Minibinder mutants against an archaeal CopG domain protein

The target is a ribbon-helix-helix protein CopG domain-containing protein from Archaea, possibly a single domain of it: MSSASTSFSIPETMRDEIDVLVESGEYSSRSDVMRDAFRTFLRKNPEKRIRTTVELYKNGKVSLMRAAELAEMNLENYKEELNERGITVKTNKGDEEEKEAVEERL

The starting design is a minibinder of 85 residues: SELERRGREVLRKLKKIVDDPEDFMIALFSHNEVMEAAADPEKKEEARGVAEFFEIFVESAEGEHSPEAQGYMEELAALLKEAAA

Backbone model:
Amino acid sequence: MSSASTSFSIPETMRDEIDVLVESGEYSSRSDVMRDAFRTFLRKNPEKRIRTTVELYKNGKVSLMRAAELAEMNLENYKEELNERGITVKTNKGDEEEKEAVEERL
Amino acid sequence: SELERRGREVLRKLKKIVDDPEDFMIALFSHNEVMEAAADPEKKEEARGVAEFFEIFVESAEGEHSPEAQGYMEELAALLKEAAA
């Protein structure tokens, strides 16, 4: 029995592949497959990865530390990348010391 | 561009109601990449690929976000597909 499709269902093929990965136990959910694919794609495109995490940080969704984690960079390298892009961050010693002092007062 | 402006408005709403920073990052990335790539005829296939990826992500994450967040995610996915068409 053939299903003669006049169009290719690329998104449907990908959906079936996602389902197989979840059913096999390699991933706990379909969304986890997609998140892993996203991380893999960004790993191959470091400029896009860094730019997107910078926007996330600027939008207040994550701390500097978490932005670095999402970029898969150590904090020092991440701070240097931000400086090269002209983005001012609270990354020097003075800013870090002020942060800690404020937290201690609270 | 009207599609880009509408996408940014959807992102502003998602910023407030999507708790997972990575999920918001996926939405933000997808919007920016599609809008930038769609303006360049040589990057149309890239724009389509990102729009298709985001659509599948939104479908795959159904039930993981509030109904309001899911609705905006779906709206963004439709906007990106239109921009990449």

The site is mostly helical. Target residues Met34, Phe38, Phe41, Leu42, Thr52 and Leu56 offer a largely nonpolar surface, accompanied by the basic side chains of Arg15, Arg35, Arg39, Lys48 and Arg51. Binder helices 2 and 3 make most of the contacts, while helix 1 reaches target Asn59 and the adjoining loop at Lys61.

All structures and binding effects here are computed, and none has been checked by experiment. Each mutant is made from and compared with the parent, meaning the best design up to that point. Mutations always refer to the binder.

1. The E46F/E59R mutant shows unchanged predicted binding. On binder helix 3, Glu46 forms a salt bridge with target Lys48, whereas Phe46 rests against target Phe41. Binder Glu59 pairs with target Arg15, but the like-charged Arg59 finds no lasting partner, and binder Ile56 loses touch with target Met14. The new aromatic contact may offset these losses, or none of the changes may matter much. The starting design remains the parent.

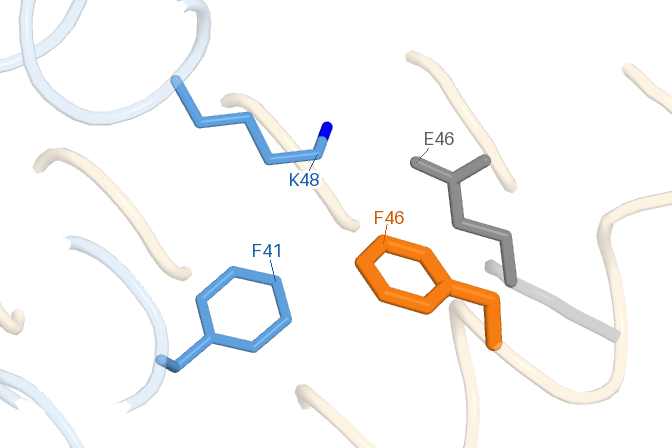
E46F beside target Phe41 and Lys48, with the old side chain in gray, the new one in orange and target residues in blue. Here and below, any dashes link polar atoms that lie close in one sampled model; the discussion ignores those that don't recur across predictions.

2. Introduced into the binder, E59D conserves the predicted affinity. Aspartate keeps the charge but is a methylene shorter, and the salt bridge to target Arg15 disappears. Meanwhile binder Val50 gains contact with target Phe8, and binder Ile56 with target Arg15. Either the bridge is worth little or the new packing makes up for it. The mutation is not kept.

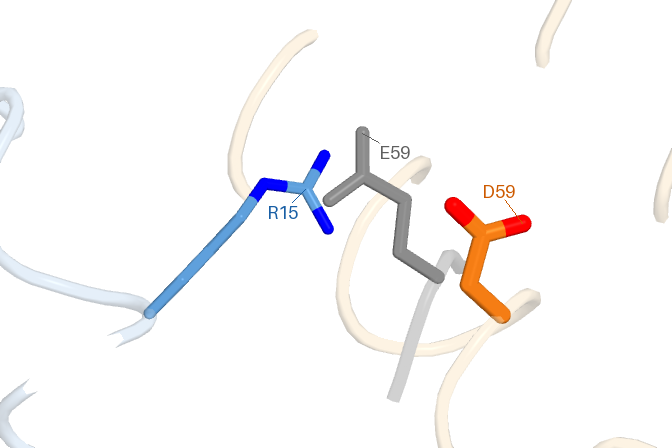
E59D shown with target Arg15.

3. According to the model, K15Q/G49Q likely enhances binding. On binder helix 1, Gln15 preserves the lysine's hydrogen bond to the backbone of target Asn59 and its backbone hydrogen bond with target Lys61, and now also lies against Lys61. On helix 3, Gly49 has no stable contact, while Gln49 reaches target Ile10. Elsewhere, binder Leu28 meets target Leu56, binder Asn32 hydrogen-bonds to target Glu55 and binder Glu52 pairs with target Arg15, although binder Glu22 leaves target Arg35. Removing a positive charge beside a target lysine could help, as could filling the space left by glycine, but their shares cannot be separated. K15Q/G49Q becomes the parent.

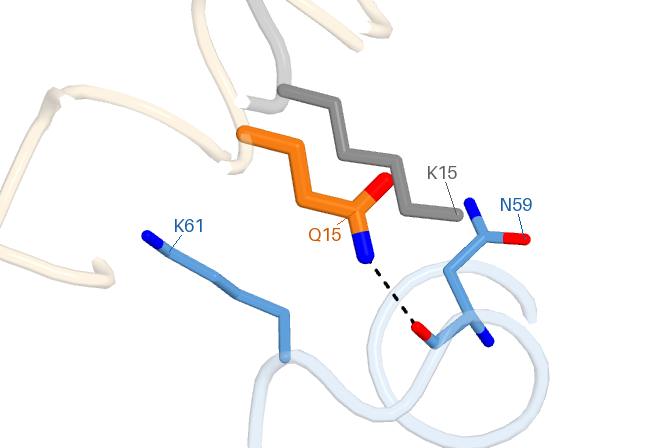
K15Q shown with target Asn59 and Lys61.

4. One would expect the E22D mutant to bind more weakly than the parent. Glu22, on binder helix 2, both lies along target Arg39 and forms a salt bridge with it. Asp22 retains only the bridge, and binder Pro21 loses contact with target Val62. A new salt bridge between binder Asp20 and target Arg35 apparently does not compensate. This suggests that the length of glutamate is useful here, beyond its charge. Glu22 stays.

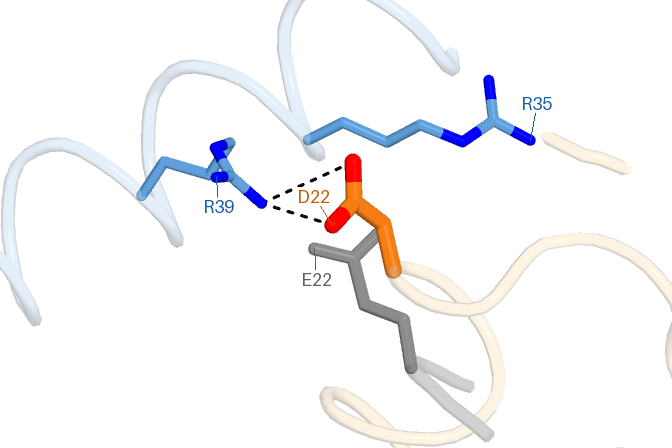
E22D shown with target Arg35 and Arg39.

5. The M25L mutant shows reduced binding in the model. Met25, on binder helix 2, nestles among target Phe38, Thr52, Thr53, Leu56 and Leu70, and of these Leu25 reaches only Phe38. Binder Leu28 and Asn32 also lose their contacts with target Glu55. Both side chains are hydrophobic, so the likely cause is shape: long, flexible methionine can extend into a recess that branched leucine cannot fill. The parent keeps Met25.

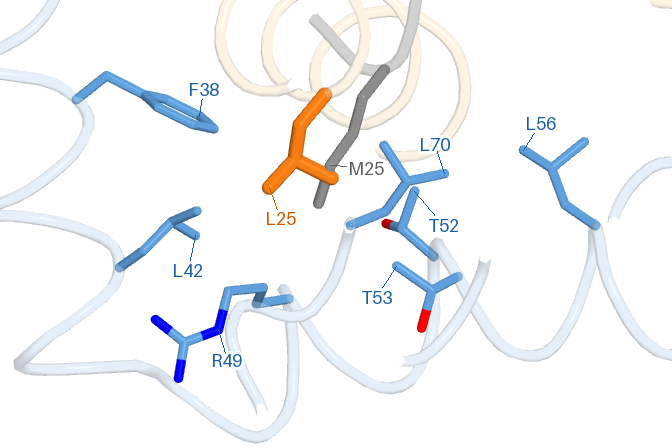
M25L among target Phe38, Leu42, Arg49, Thr52, Thr53, Leu56 and Leu70.

6. With F29I/E33S in the binder, the predicted affinity is compromised. On helix 2, Phe29 sits against target Phe38, Phe41, Leu42 and Lys48. Ile29 holds on to Phe38 and Leu42 and picks up target Thr52, but gives up Phe41 and Lys48. Binder Glu33 lies against target Lys48 and forms salt bridges with it and with target Arg51, whereas Ser33 only grazes Lys48. Binder Phe24 also parts from target Lys61, and binder Met25 from target Thr53. The loss of the ring, the charge or both could be responsible. Neither mutation is kept.

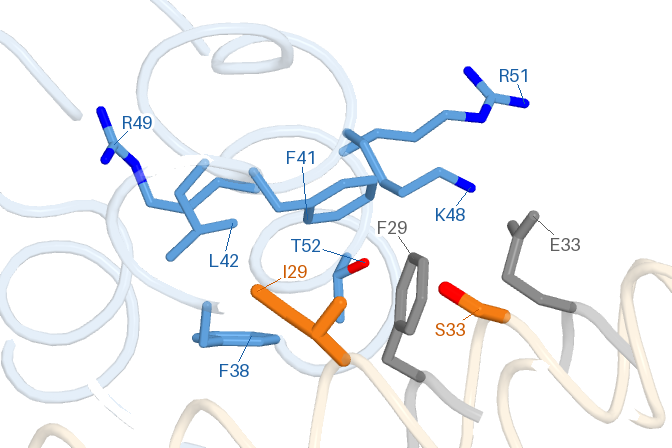
F29I/E33S with target Phe38, Phe41, Leu42, Lys48, Arg49, Arg51 and Thr52.

7. From what the model says, E55D likely has no effect on binding. The binder's own Glu55, on helix 3, forms a salt bridge with target Arg15 in the parent, and the shorter Asp55 makes only a glancing contact with it. As with binder position 59, a bridge to this arginine seems dispensable, perhaps because water competes well for the charged groups. The parent is unchanged.

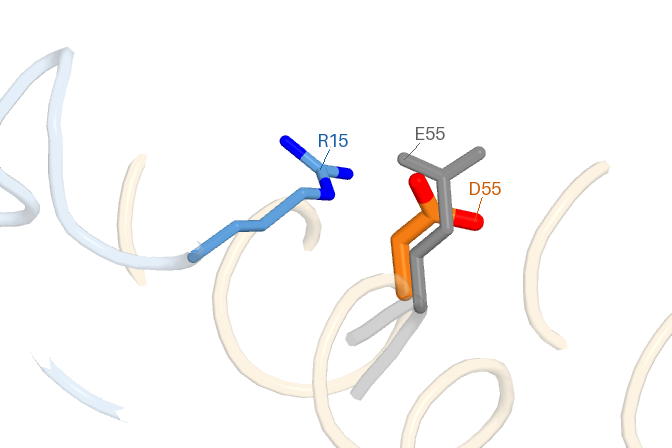
The binder mutation E55D shown with target Arg15.

8. The A61V mutant is expected to bind more tightly than the parent. Ala61, on binder helix 3, just brushes target Ser31, and Val61 is in similarly light contact with target Ser31 and Arg35. Binder Phe57 loses its contact with that arginine. Valine may fill a little more space at the edge of the interface, but the contacts do not really explain the gain. A61V is carried forward, making the parent K15Q/G49Q/A61V.

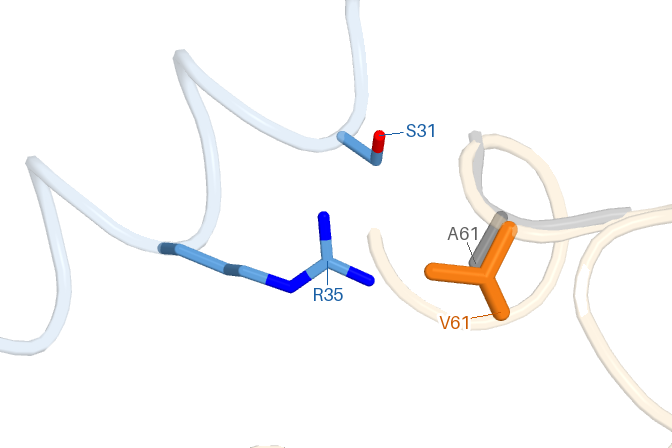
A61V shown with target Ser31 and Arg35.

9. The E33Q mutant shows weaker predicted binding. On binder helix 2, Glu33 rests against target Lys48 and pairs with the charges of target Lys48 and Arg51, while Gln33 offers only a hydrogen bond to Lys48. Contacts of binder Val50 with target Phe8 and of binder Ile56 with target Arg15 also go. Glutamine is nearly the same size as glutamate, so the negative charge is probably what counts, which fits the F29I/E33S result too. Glu33 is retained.

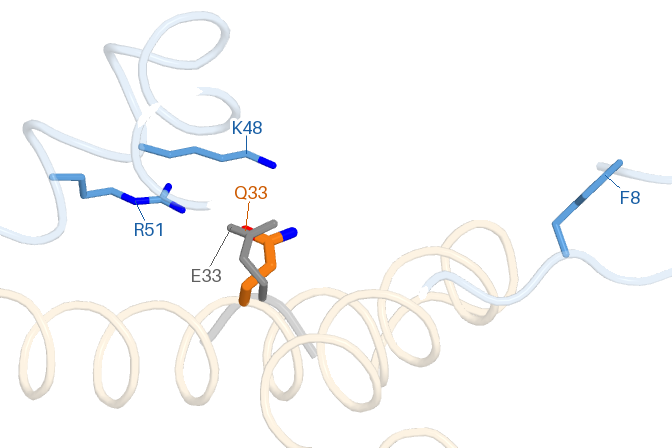
E33Q shown with target Phe8, Lys48 and Arg51.

10. Introduced into the binder, F24Y improves the computed affinity. On helix 2, either ring lies against target Leu56 and Lys61, and the only other change is that binder Val50 leaves target Phe8. The contacts therefore give no clear reason for the gain. A ring with a polar tip may suit the neighborhood of a lysine, though no new hydrogen bond appears. F24Y joins the parent.

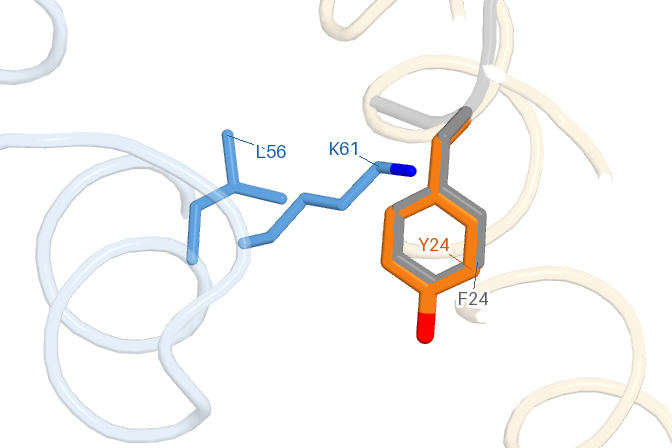
F24Y shown with target Leu56 and Lys61.

11. The model indicates that F29L likely diminishes binding. Leu29, on binder helix 2, still meets target Phe38 and Phe41 but lacks the phenylalanine's contacts with target Leu42 and Lys48. Binder Met25 also loses target Leu70, and the salt bridge from binder Glu36 to target Arg51 breaks. Leucine here and isoleucine earlier each cover only part of the patch, suggesting that it takes a broad aromatic ring to span it. Phe29 stays.

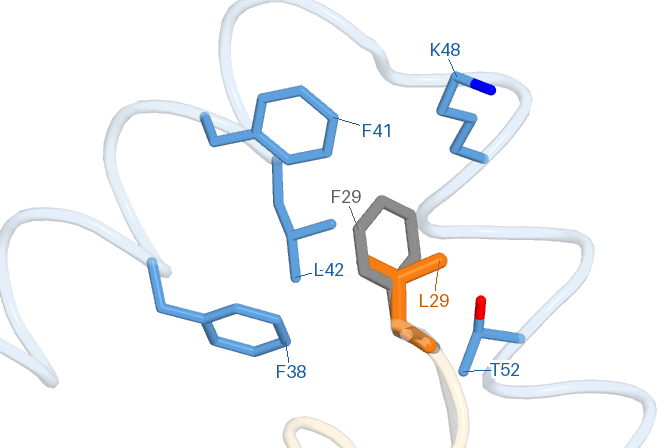
F29L among target Phe38, Phe41, Leu42, Lys48 and Thr52.

12. One would expect the E36D mutant to bind about as tightly as the parent. Glu36, on binder helix 2, forms a salt bridge with target Arg51, while Asp36 makes no persistent contact. Binder Glu52 also comes away from target Pro11. This bridge appears to contribute little, in contrast to the charge pairing of binder Glu33 a helical turn away. The mutation is not carried forward.

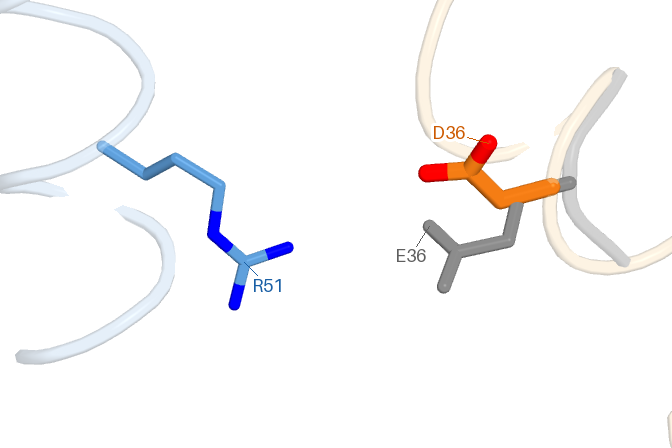
E36D shown with target Arg51.

13. The Q15S/L28I mutant shows greatly reduced predicted binding. On binder helix 1, Ser15 keeps the backbone hydrogen bond with target Lys61, but loses the glutamine's packing against that residue and its bond to the backbone of target Asn59. On helix 2, Leu28 contacts target Thr52, Glu55 and Leu56, and of these Ile28 retains only Glu55. Serine is probably too short, and isoleucine, branched close to the backbone, may be the wrong shape. The large drop cannot be assigned to either mutation alone, and both are discarded.

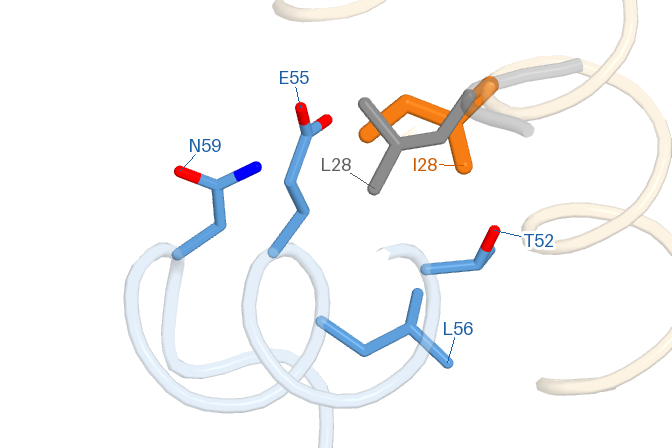
L28I shown with target Thr52, Glu55, Leu56 and Asn59.

14. Placed in the binder, E45I leaves the modeled affinity about the same. Neither Glu45 nor Ile45, on helix 3, makes sustained contact with the target. That presumably explains why an acid can be exchanged for a hydrophobic side chain with so little consequence. The parent stands.

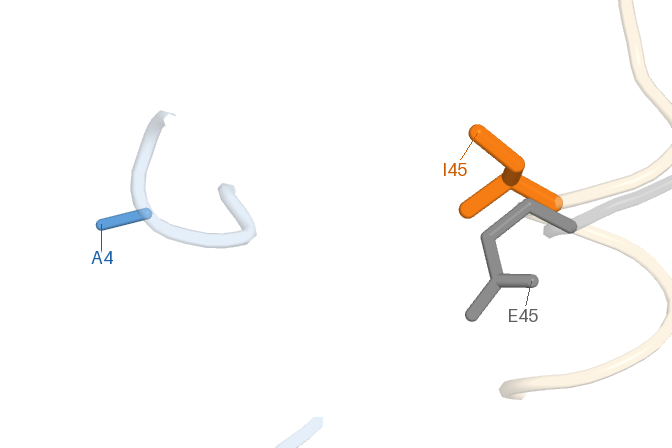
E45I shown with target Ala4.

15. Going by the model, S60Q likely makes no difference to binding. Ser60, on binder helix 3, sits against target Arg30 and Ser31. Gln60 keeps those contacts and extends to target Met34. There seems to be room for a longer side chain, but the extra contact may only repay the cost of holding a flexible glutamine still. Ser60 is retained.

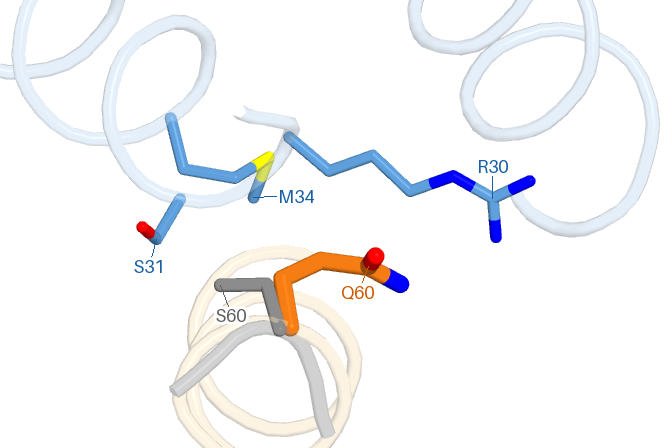
S60Q shown with target Arg30, Ser31 and Met34.

16. The Q15N/Y24R mutant is expected to bind more weakly than the parent. On binder helix 1, Asn15 still touches target Lys61 but lacks the glutamine's hydrogen bonds with target Asn59 and Lys61. On helix 2, Arg24 trades the tyrosine's packing against target Leu56 and Lys61 for a hydrogen bond to the Lys61 backbone. Binder Val18 loses its backbone hydrogen bond with the same lysine, while binder Pro21 gains target Arg66 and binder Met25 gains target Arg49. A poorer fit around the target loop is a plausible cause, though either mutation could account for it. Neither is kept.

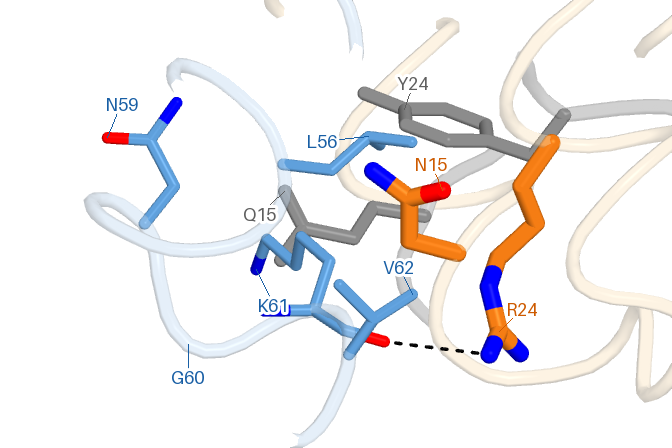
Q15N/Y24R with target Leu56, Asn59, Gly60, Lys61 and Val62.

The best design overall is K15Q/F24Y/G49Q/A61V, which has a confidently modeled interface and is predicted to bind far better than the start: SELERRGREVLRKLQKIVDDPEDYMIALFSHNEVMEAAADPEKKEEARQVAEFFEIFVESVEGEHSPEAQGYMEELAALLKEAAA

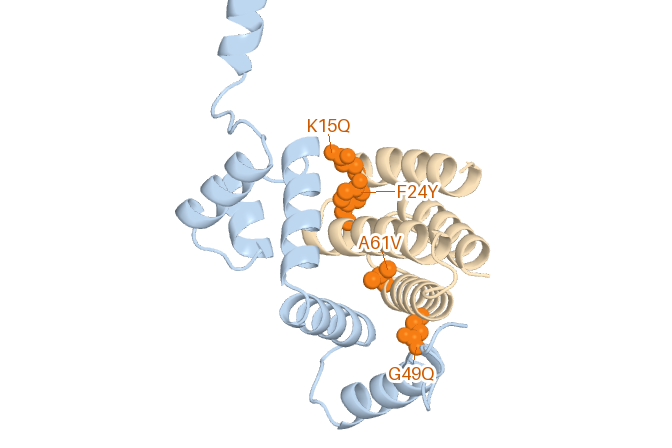
The whole final complex, with the target in pale blue, the binder in pale orange and the side chains that differ from the start as orange spheres.

Against this target, the predictions favor a binder whose helix 2 closely fits the nonpolar surface. Position 25 favors long, unbranched methionine, which reaches from target Phe38 to Leu70, and position 29 an aromatic ring across target Phe38, Phe41 and Leu42. Leucine does worse at either place. The same helix benefits from glutamate at position 22, facing target Arg39, and at position 33, facing target Lys48. Shortening the first or neutralizing the second is best avoided.

Around target Leu56 and the Lys61 loop, the models prefer tyrosine to phenylalanine at binder position 24. They also support binder Gln15, Leu28 and, near target Ile10, Gln49, although these positions are only ever changed in pairs. Shorter residues at position 15, combined with Ile28 or Arg24, lower predicted binding. Valine is favored over alanine at binder position 61, for reasons that remain unclear.

Binder positions 36, 45, 46, 55, 59 and 60 tolerate the substitutions tried, even where a salt bridge is lost. The predictions give priority to the hydrophobic fit of helix 2, its glutamates at 22 and 33, and the contacts around the target loop.